# Tuning a minibinder against a NifU domain protein

The target is a NIF system FeS cluster assembly NifU N-terminal domain-containing protein from the Microgenomates group.

Target sequence, possibly one domain of the protein: MSDLYQAVLLDELKHPQHKQSLPDPDSVARAVNVSCGDDLTVYLKFSSDQTILDIGWQGNGCAIAQVTMSLLSAHIQGKRVKDVMALTQSDLENLIGIKQISLGRVKCLMLGLEAVQRAIQKTKK

Starting binder, 74 residues: ENIFTRIVRALERLLPDSPEAQFILRLLLESARSIERFSRRGSSGARSFVAYAPRFFRLLRILLEYVERQRAQQ

Here is the predicted structure of the unmutated complex.
């Protein structure tokens, strides 16, 4: 891992994006990874046209889980819920700039997306 | 096109075509677009400019320090 990528990763950990609750959220969902102790809660607000109006998150996790949640939260704001439901592991790998993530880190990578997608599915509207 | 996006495009021409450089350039571009998109929203102004402008400059500083170190090693 290059010095440049490491510096960017550390900055994201130190200054996470959207790491806060939302007032009056439309949906809240939690995802946990018991093997790593990761625990993320996501808050979503939706617009009437089925886009993500606002997002917040709280929780703890390994570096990959927190960086991914931080970058994901910024990435999906303003996106259509159907496009967010279609996101894949490869999309998250590209988002955080990592190729060939180890099998042991996949759950950390995917945790935030799992919470987001649960929050979307809870509203069913 | 806002000034922050113009800065990013200028940096693209100066950087090597490496995965790391392209990653930070993408983050810089996303930050620049977020500054523009949310600075025009009323009640979200503090959340947009205050949240995104400092991040843009932190990432820019990281990149420029990296470039300076690369030039110093030549």

The binder meets the site with its second and third helices. Its F23, I24, L59, I62 and Y66 cover a largely nonpolar patch around target L4, Y5, V8 and I96. Binder R47, R55 and R58 form salt bridges with target D54, E12 and D11, respectively.

None of these binders has been made or tested; all structures and binding effects are predictions. Each variant swaps binder residues in the best design so far, called the reference.

## 1. Positions 23 and 24

Q: Were the binder to carry F to L at position 23 and I to Y at position 24, how would it fare?

A: Likely far worse than the reference. Binder F23 rests on target Y5, V8, I96 and G97, and binder I24 on target L4 and V8. The variant cannot be placed reliably; shrinking one side chain while enlarging its neighbour may spoil the fit.

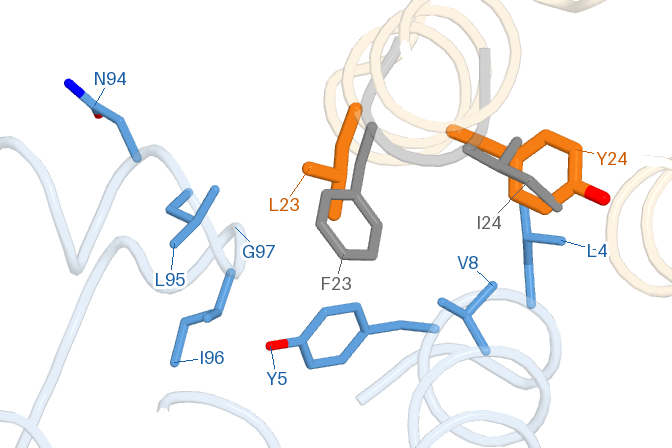
Swaps F to L at 23 and I to Y at 24 near target L4, Y5, V8 and I96, with old side chains gray, new ones orange and target residues blue. The close-ups each come from a single predicted structure, whose polar contacts are dashed; the text counts only contacts that most of the models share.

## 2. Positions 24 and 27

Q: Does affinity rise or fall with I to F at position 24 and L to Y at position 27?

A: It likely falls. Binder F24 keeps target L4 and V8, while position 27, previously marginal, gains packing and hydrogen bonds to target D11 and E12. But binder R26 loses packing on target L95, as do R58 and I62 on target D11, suggesting that the rings crowd their neighbours.

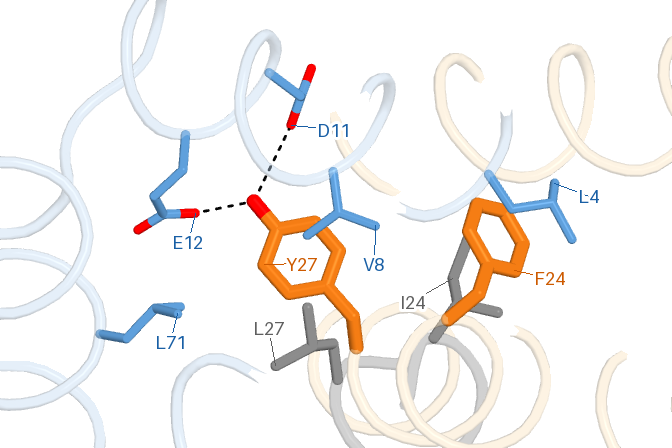
L to Y at 27 and I to F at 24, near target V8, D11 and E12.

## 3. Positions 38 and 55

Q: Would F to L at position 38 and R to K at position 55 make the binder better?

A: Probably not; it looks unchanged. Position 38 lets go of target Q77. Binder K55 keeps the salt bridge to target E12 and adds one to D11, so either positive side chain seems to serve.

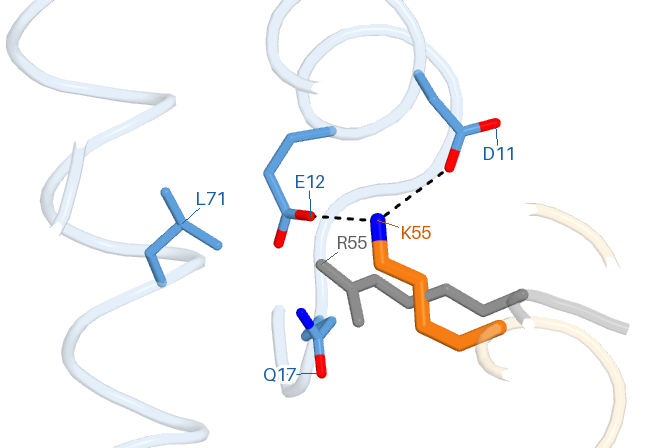
R to K at 55, near target D11, E12 and Q17.

## 4. Positions 23 and 63

Q: Is binding lower or higher after F to E at position 23 and L to D at position 63?

A: Much lower, by prediction, and no dependable bound arrangement emerges. Binder F23 lies on the nonpolar patch and L63 grazes target L4; burying carboxylates there is probably costly.

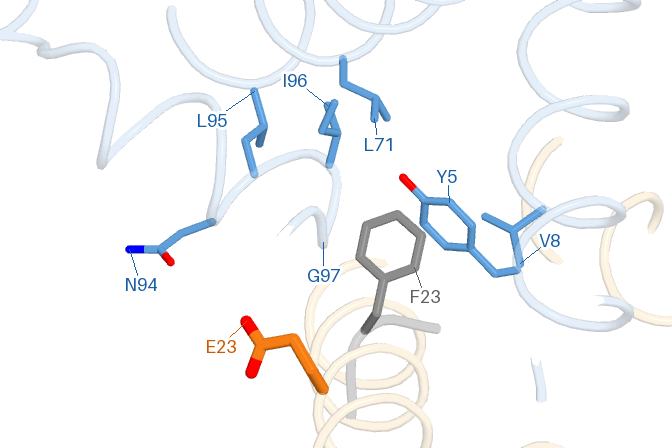
F to E at 23, near target Y5, V8 and I96.

## 5. Positions 26 and 58

Q: What do R to Q at position 26 and R to W at position 58 do to affinity?

A: Predicted affinity drops sharply. Position 26 loses its hydrogen bonds to the backbone of target N94 and L95. Binder W58 lies against target V8 and D11 but cannot keep arginine's salt bridge. Either loss could contribute.

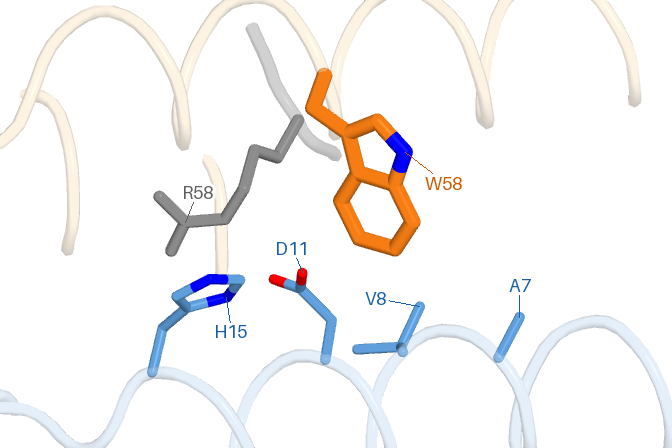
R to W at 58, near target V8, D11 and H15.

## 6. Positions 38 and 58

Q: How does a variant with F to L at position 38 and R to I at position 58 stack up against the reference?

A: Behind it, as modelled. Binder L38 again misses target Q77. Binder I58 still touches target D11 but loses the salt bridge and the contact with target H15. Since variant 3 tolerates L38, suspicion falls on position 58.

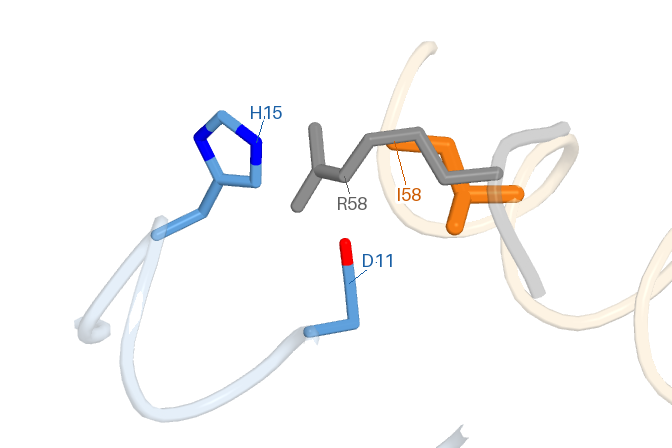
R to I at 58, near target D11 and H15.

## 7. Positions 38, 41 and 62

Q: How would the binder fare with F to Y at position 38, R to Q at position 41 and I to L at position 62?

A: Likely on par with the reference. Position 38 leaves target Q77, loop position 41 just brushes target L53, and position 62 keeps target A7 and V8 but drops D11. Leucine seems a fair substitute for isoleucine here.

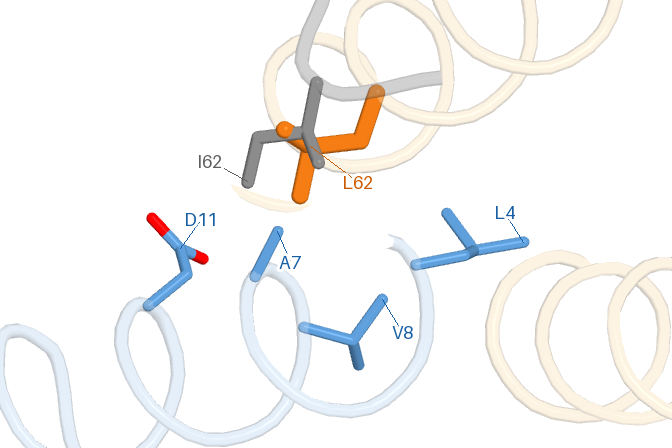
I to L at 62, near target A7, V8 and D11.

## 8. Positions 34 and 38

Q: Does the binder gain or lose affinity with S to K at position 34 and F to Y at position 38?

A: It likely gains, and this becomes the reference. Binder S34 has no lasting contact, whereas K34 hydrogen-bonds to target Q77 and the backbone of A74. Binder Y38 only skims target Q77. Lysine's reach is a plausible cause, though it is not tried alone.

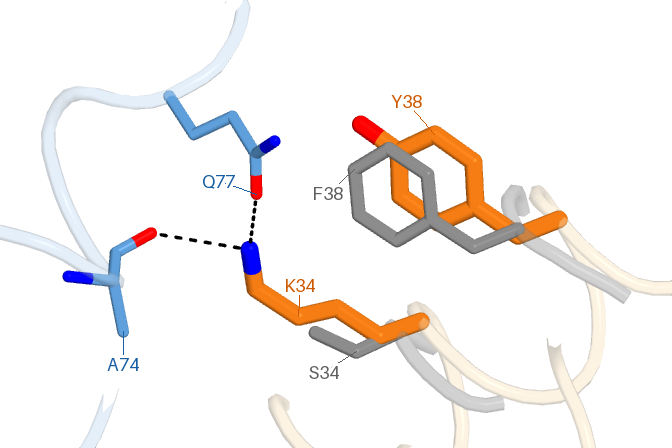
S to K at 34 and F to Y at 38, near target A74 and Q77.

## 9. Positions 24 and 34

Q: Would I to W at position 24 and K to Y at position 34 improve the binder?

A: Probably not; it looks far worse. Binder Y34 hydrogen-bonds to target Q77 but loses A74. Binder W24 still meets target L4 and V8, though its bulk may fit poorly.

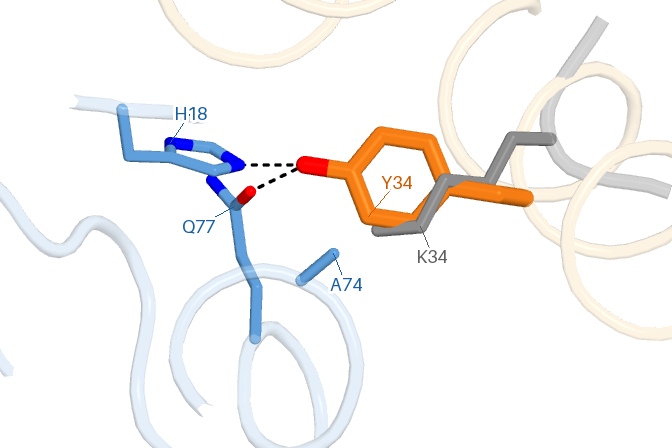
K to Y at 34, near target H18, A74 and Q77.

## 10. Positions 23, 62 and 63

Q: Is binding lower or higher after F to Y at position 23, I to L at position 62 and L to V at position 63?

A: Higher, by prediction, and all three swaps carry forward. Binder Y23 leaves target V8 but stays on Y5, I96 and G97, and hydrogen-bonds to the backbone of target L95, which binder R26 releases. Positions 62 and 63 keep their partners, and binder P16, E20 and A21 gain target M1. Tyrosine may suit this spot by adding a hydroxyl while retaining the ring.

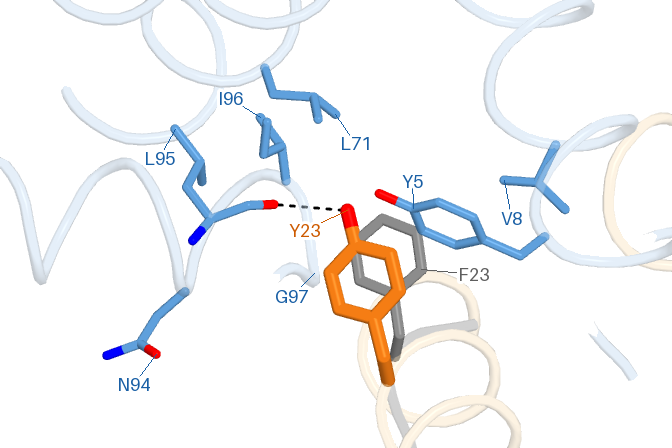
F to Y at 23, near target Y5, L95, I96 and G97.

## 11. Positions 26 and 54

Q: How do R to K at position 26 and P to A at position 54 affect affinity?

A: Computed affinity increases, giving a new reference. Binder K26 keeps the bond to target N94's backbone, while binder K34, Y38 and Y52 gain contacts with target Q77. Position 54 stays off the target, but removing a proline may steady the third helix.

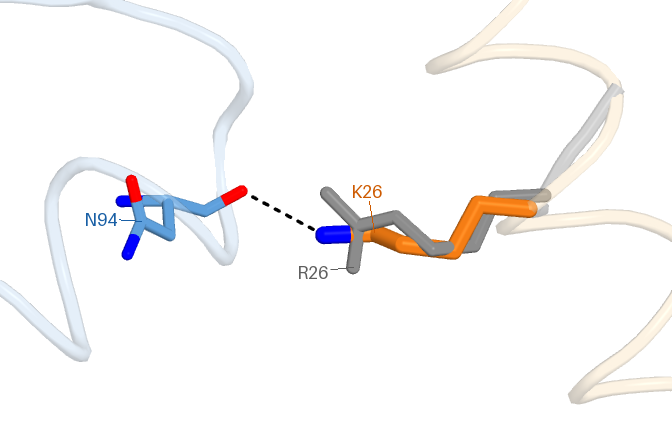
R to K at 26, near target N94.

## 12. Positions 12 and 21

Q: Where do E to R at position 12 and A to T at position 21 leave the binder against the reference?

A: Roughly level in predicted binding, so the reference stays. Position 12, in the binder's first helix, is uninvolved either way. Position 21 loses target M1, apparently at little cost.

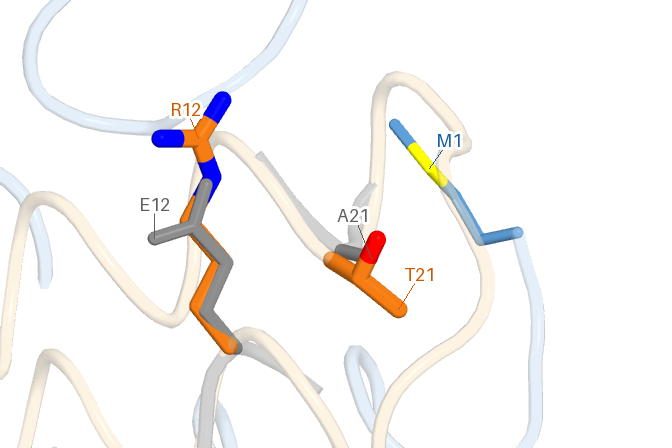
A to T at 21 and E to R at 12, with target M1.

## 13. Positions 10, 49 and 61

Q: Were the binder to carry A to R at position 10, F to R at position 49 and R to S at position 61, how would it do?

A: Likely worse than the reference. None of these positions holds the target before or after, so direct contacts offer no explanation. Binder S48 loses its hydrogen bond to target Q77, perhaps through a shift in the fold.

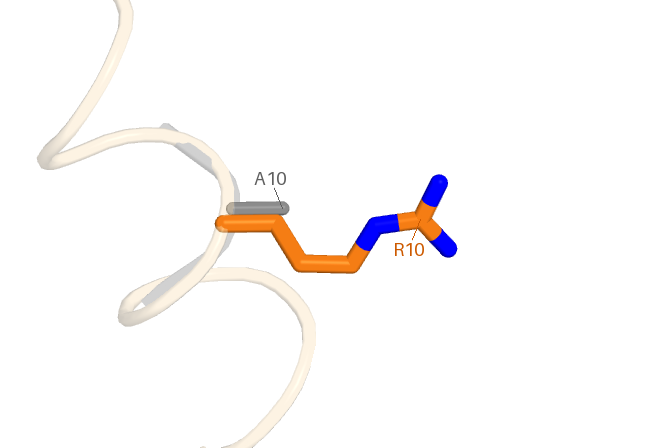
A to R at 10, with no target residue nearby.

## 14. Positions 58 and 66

Q: Is affinity gained or lost with R to E at position 58 and Y to M at position 66?

A: Much is likely lost, and the binder's placement becomes uncertain. Glutamate would presumably repel target D11, arginine's partner. Methionine lacks the ring and hydroxyl with which binder Y66 covers target M1 and L4 and bonds to M1's backbone.

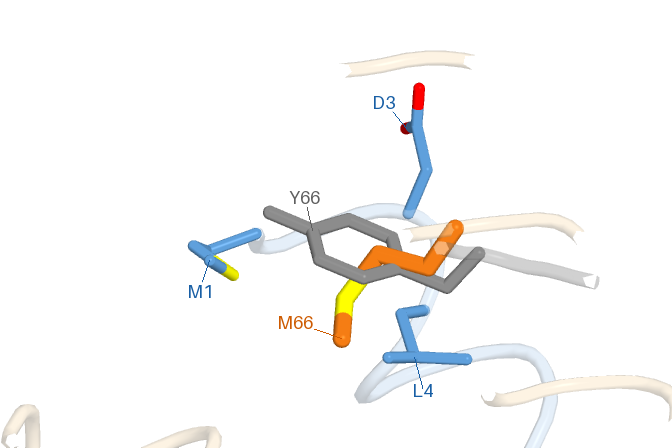
Y to M at 66, near target M1, D3 and L4.

## 15. Positions 15, 44 and 55

Q: Would L to E at position 15, S to G at position 44 and R to L at position 55 help?

A: Probably not; the variant looks far worse and yields no trustworthy complex. Leucine cannot replace binder R55's salt bridge to target E12. A loop glutamate near target M1 and L4 could also hurt, as could glycine loosening the third helix.

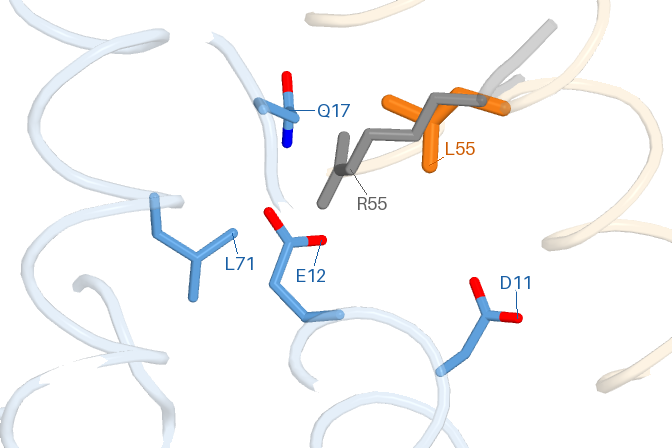
R to L at 55, near target D11, E12 and Q17.

## 16. Positions 37 and 52

Q: Is binding lower or higher after R to S at position 37 and Y to F at position 52?

A: Lower, as computed. Binder Y52 hydrogen-bonds to target H18 and Q77, which phenylalanine cannot do, while position 37 gives up only a glancing touch on target G78. Binder Y38, R47 and S48 also lose contacts, suggesting an interdependent polar network.

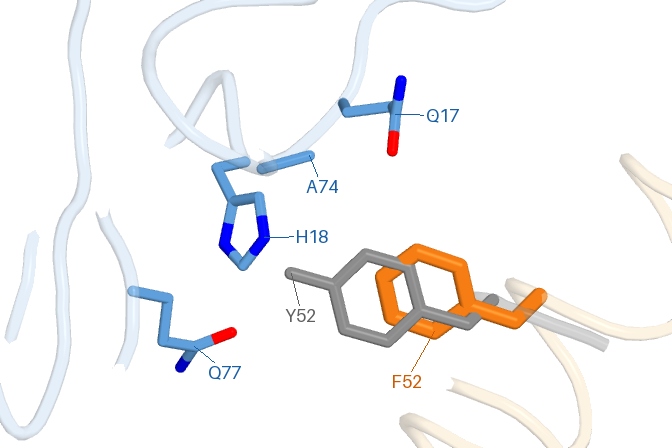
Y to F at 52, near target H18, A74 and Q77.

## 17. Positions 24 and 47

Q: What is the effect on affinity of I to Q at position 24 and R to L at position 47?

A: A large decrease is expected. Position 47 loses its salt bridge to target D54. Binder Q24 remains against target L4 and V8, where a polar amide is probably a poor match.

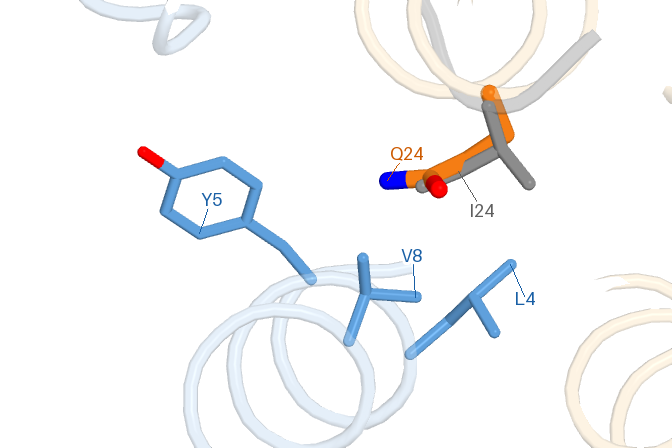
I to Q at 24, near target L4, Y5 and V8.

## 18. Positions 58 and 62

Q: How does a variant with R to Y at position 58 and L to Y at position 62 compare with the reference?

A: It is predicted to fall far behind, with no reliable binding geometry. Tyrosine at 58 cannot form the salt bridge to target D11, and at 62 it may be too large for leucine's place against target A7, V8 and D11.

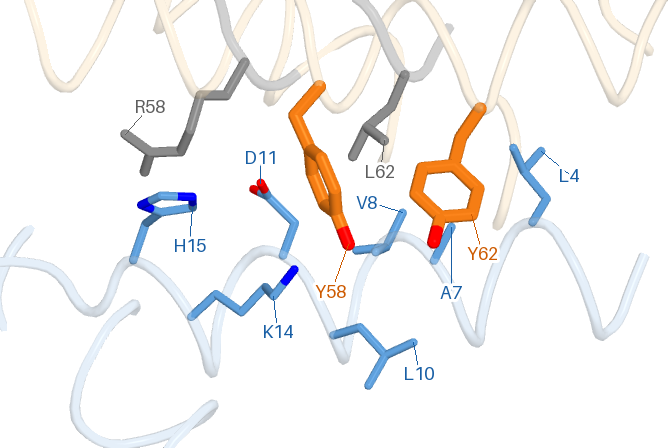
L to Y at 62 and R to Y at 58, near target A7, V8, D11 and H15.

## What the target wants

Variant 11 is the best design, predicted to bind far better than the start. It carries Y23, K26, K34, Y38, A54, L62 and V63.

Final sequence: ENIFTRIVRALERLLPDSPEAQYILKLLLESARKIERYSRRGSSGARSFVAYAARFFRLLRLVLEYVERQRAQQ

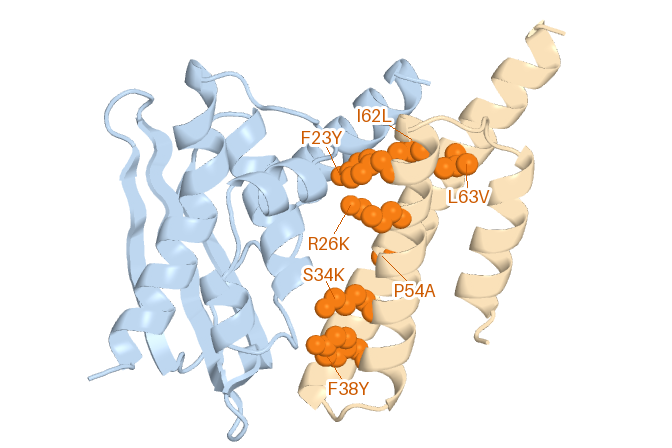
The final complex, with the target pale blue, the binder pale orange and side chains that differ from the start as orange spheres.

Because the swaps come in groups, preferences at single positions are inferences. Over the target's nonpolar patch, the predictions favor a binder with an aromatic ring at 23, preferably tyrosine, medium-sized aliphatic side chains at 24, 59, 62 and 63, and tyrosine at 66.

Around that patch, they favor positive charges at binder positions 47, 55 and 58, facing target D54, E12 and D11. They also favor hydrogen-bond donors: lysine or arginine at 26 for target N94, lysine at 34 for target A74 and Q77, and tyrosine at 52 for target H18 and Q77.

The predictions argue against acids facing the nonpolar patch, large rings at binder positions 24 or 62, a polar side chain at 24, and giving up the positive charge at 47, 55 or 58.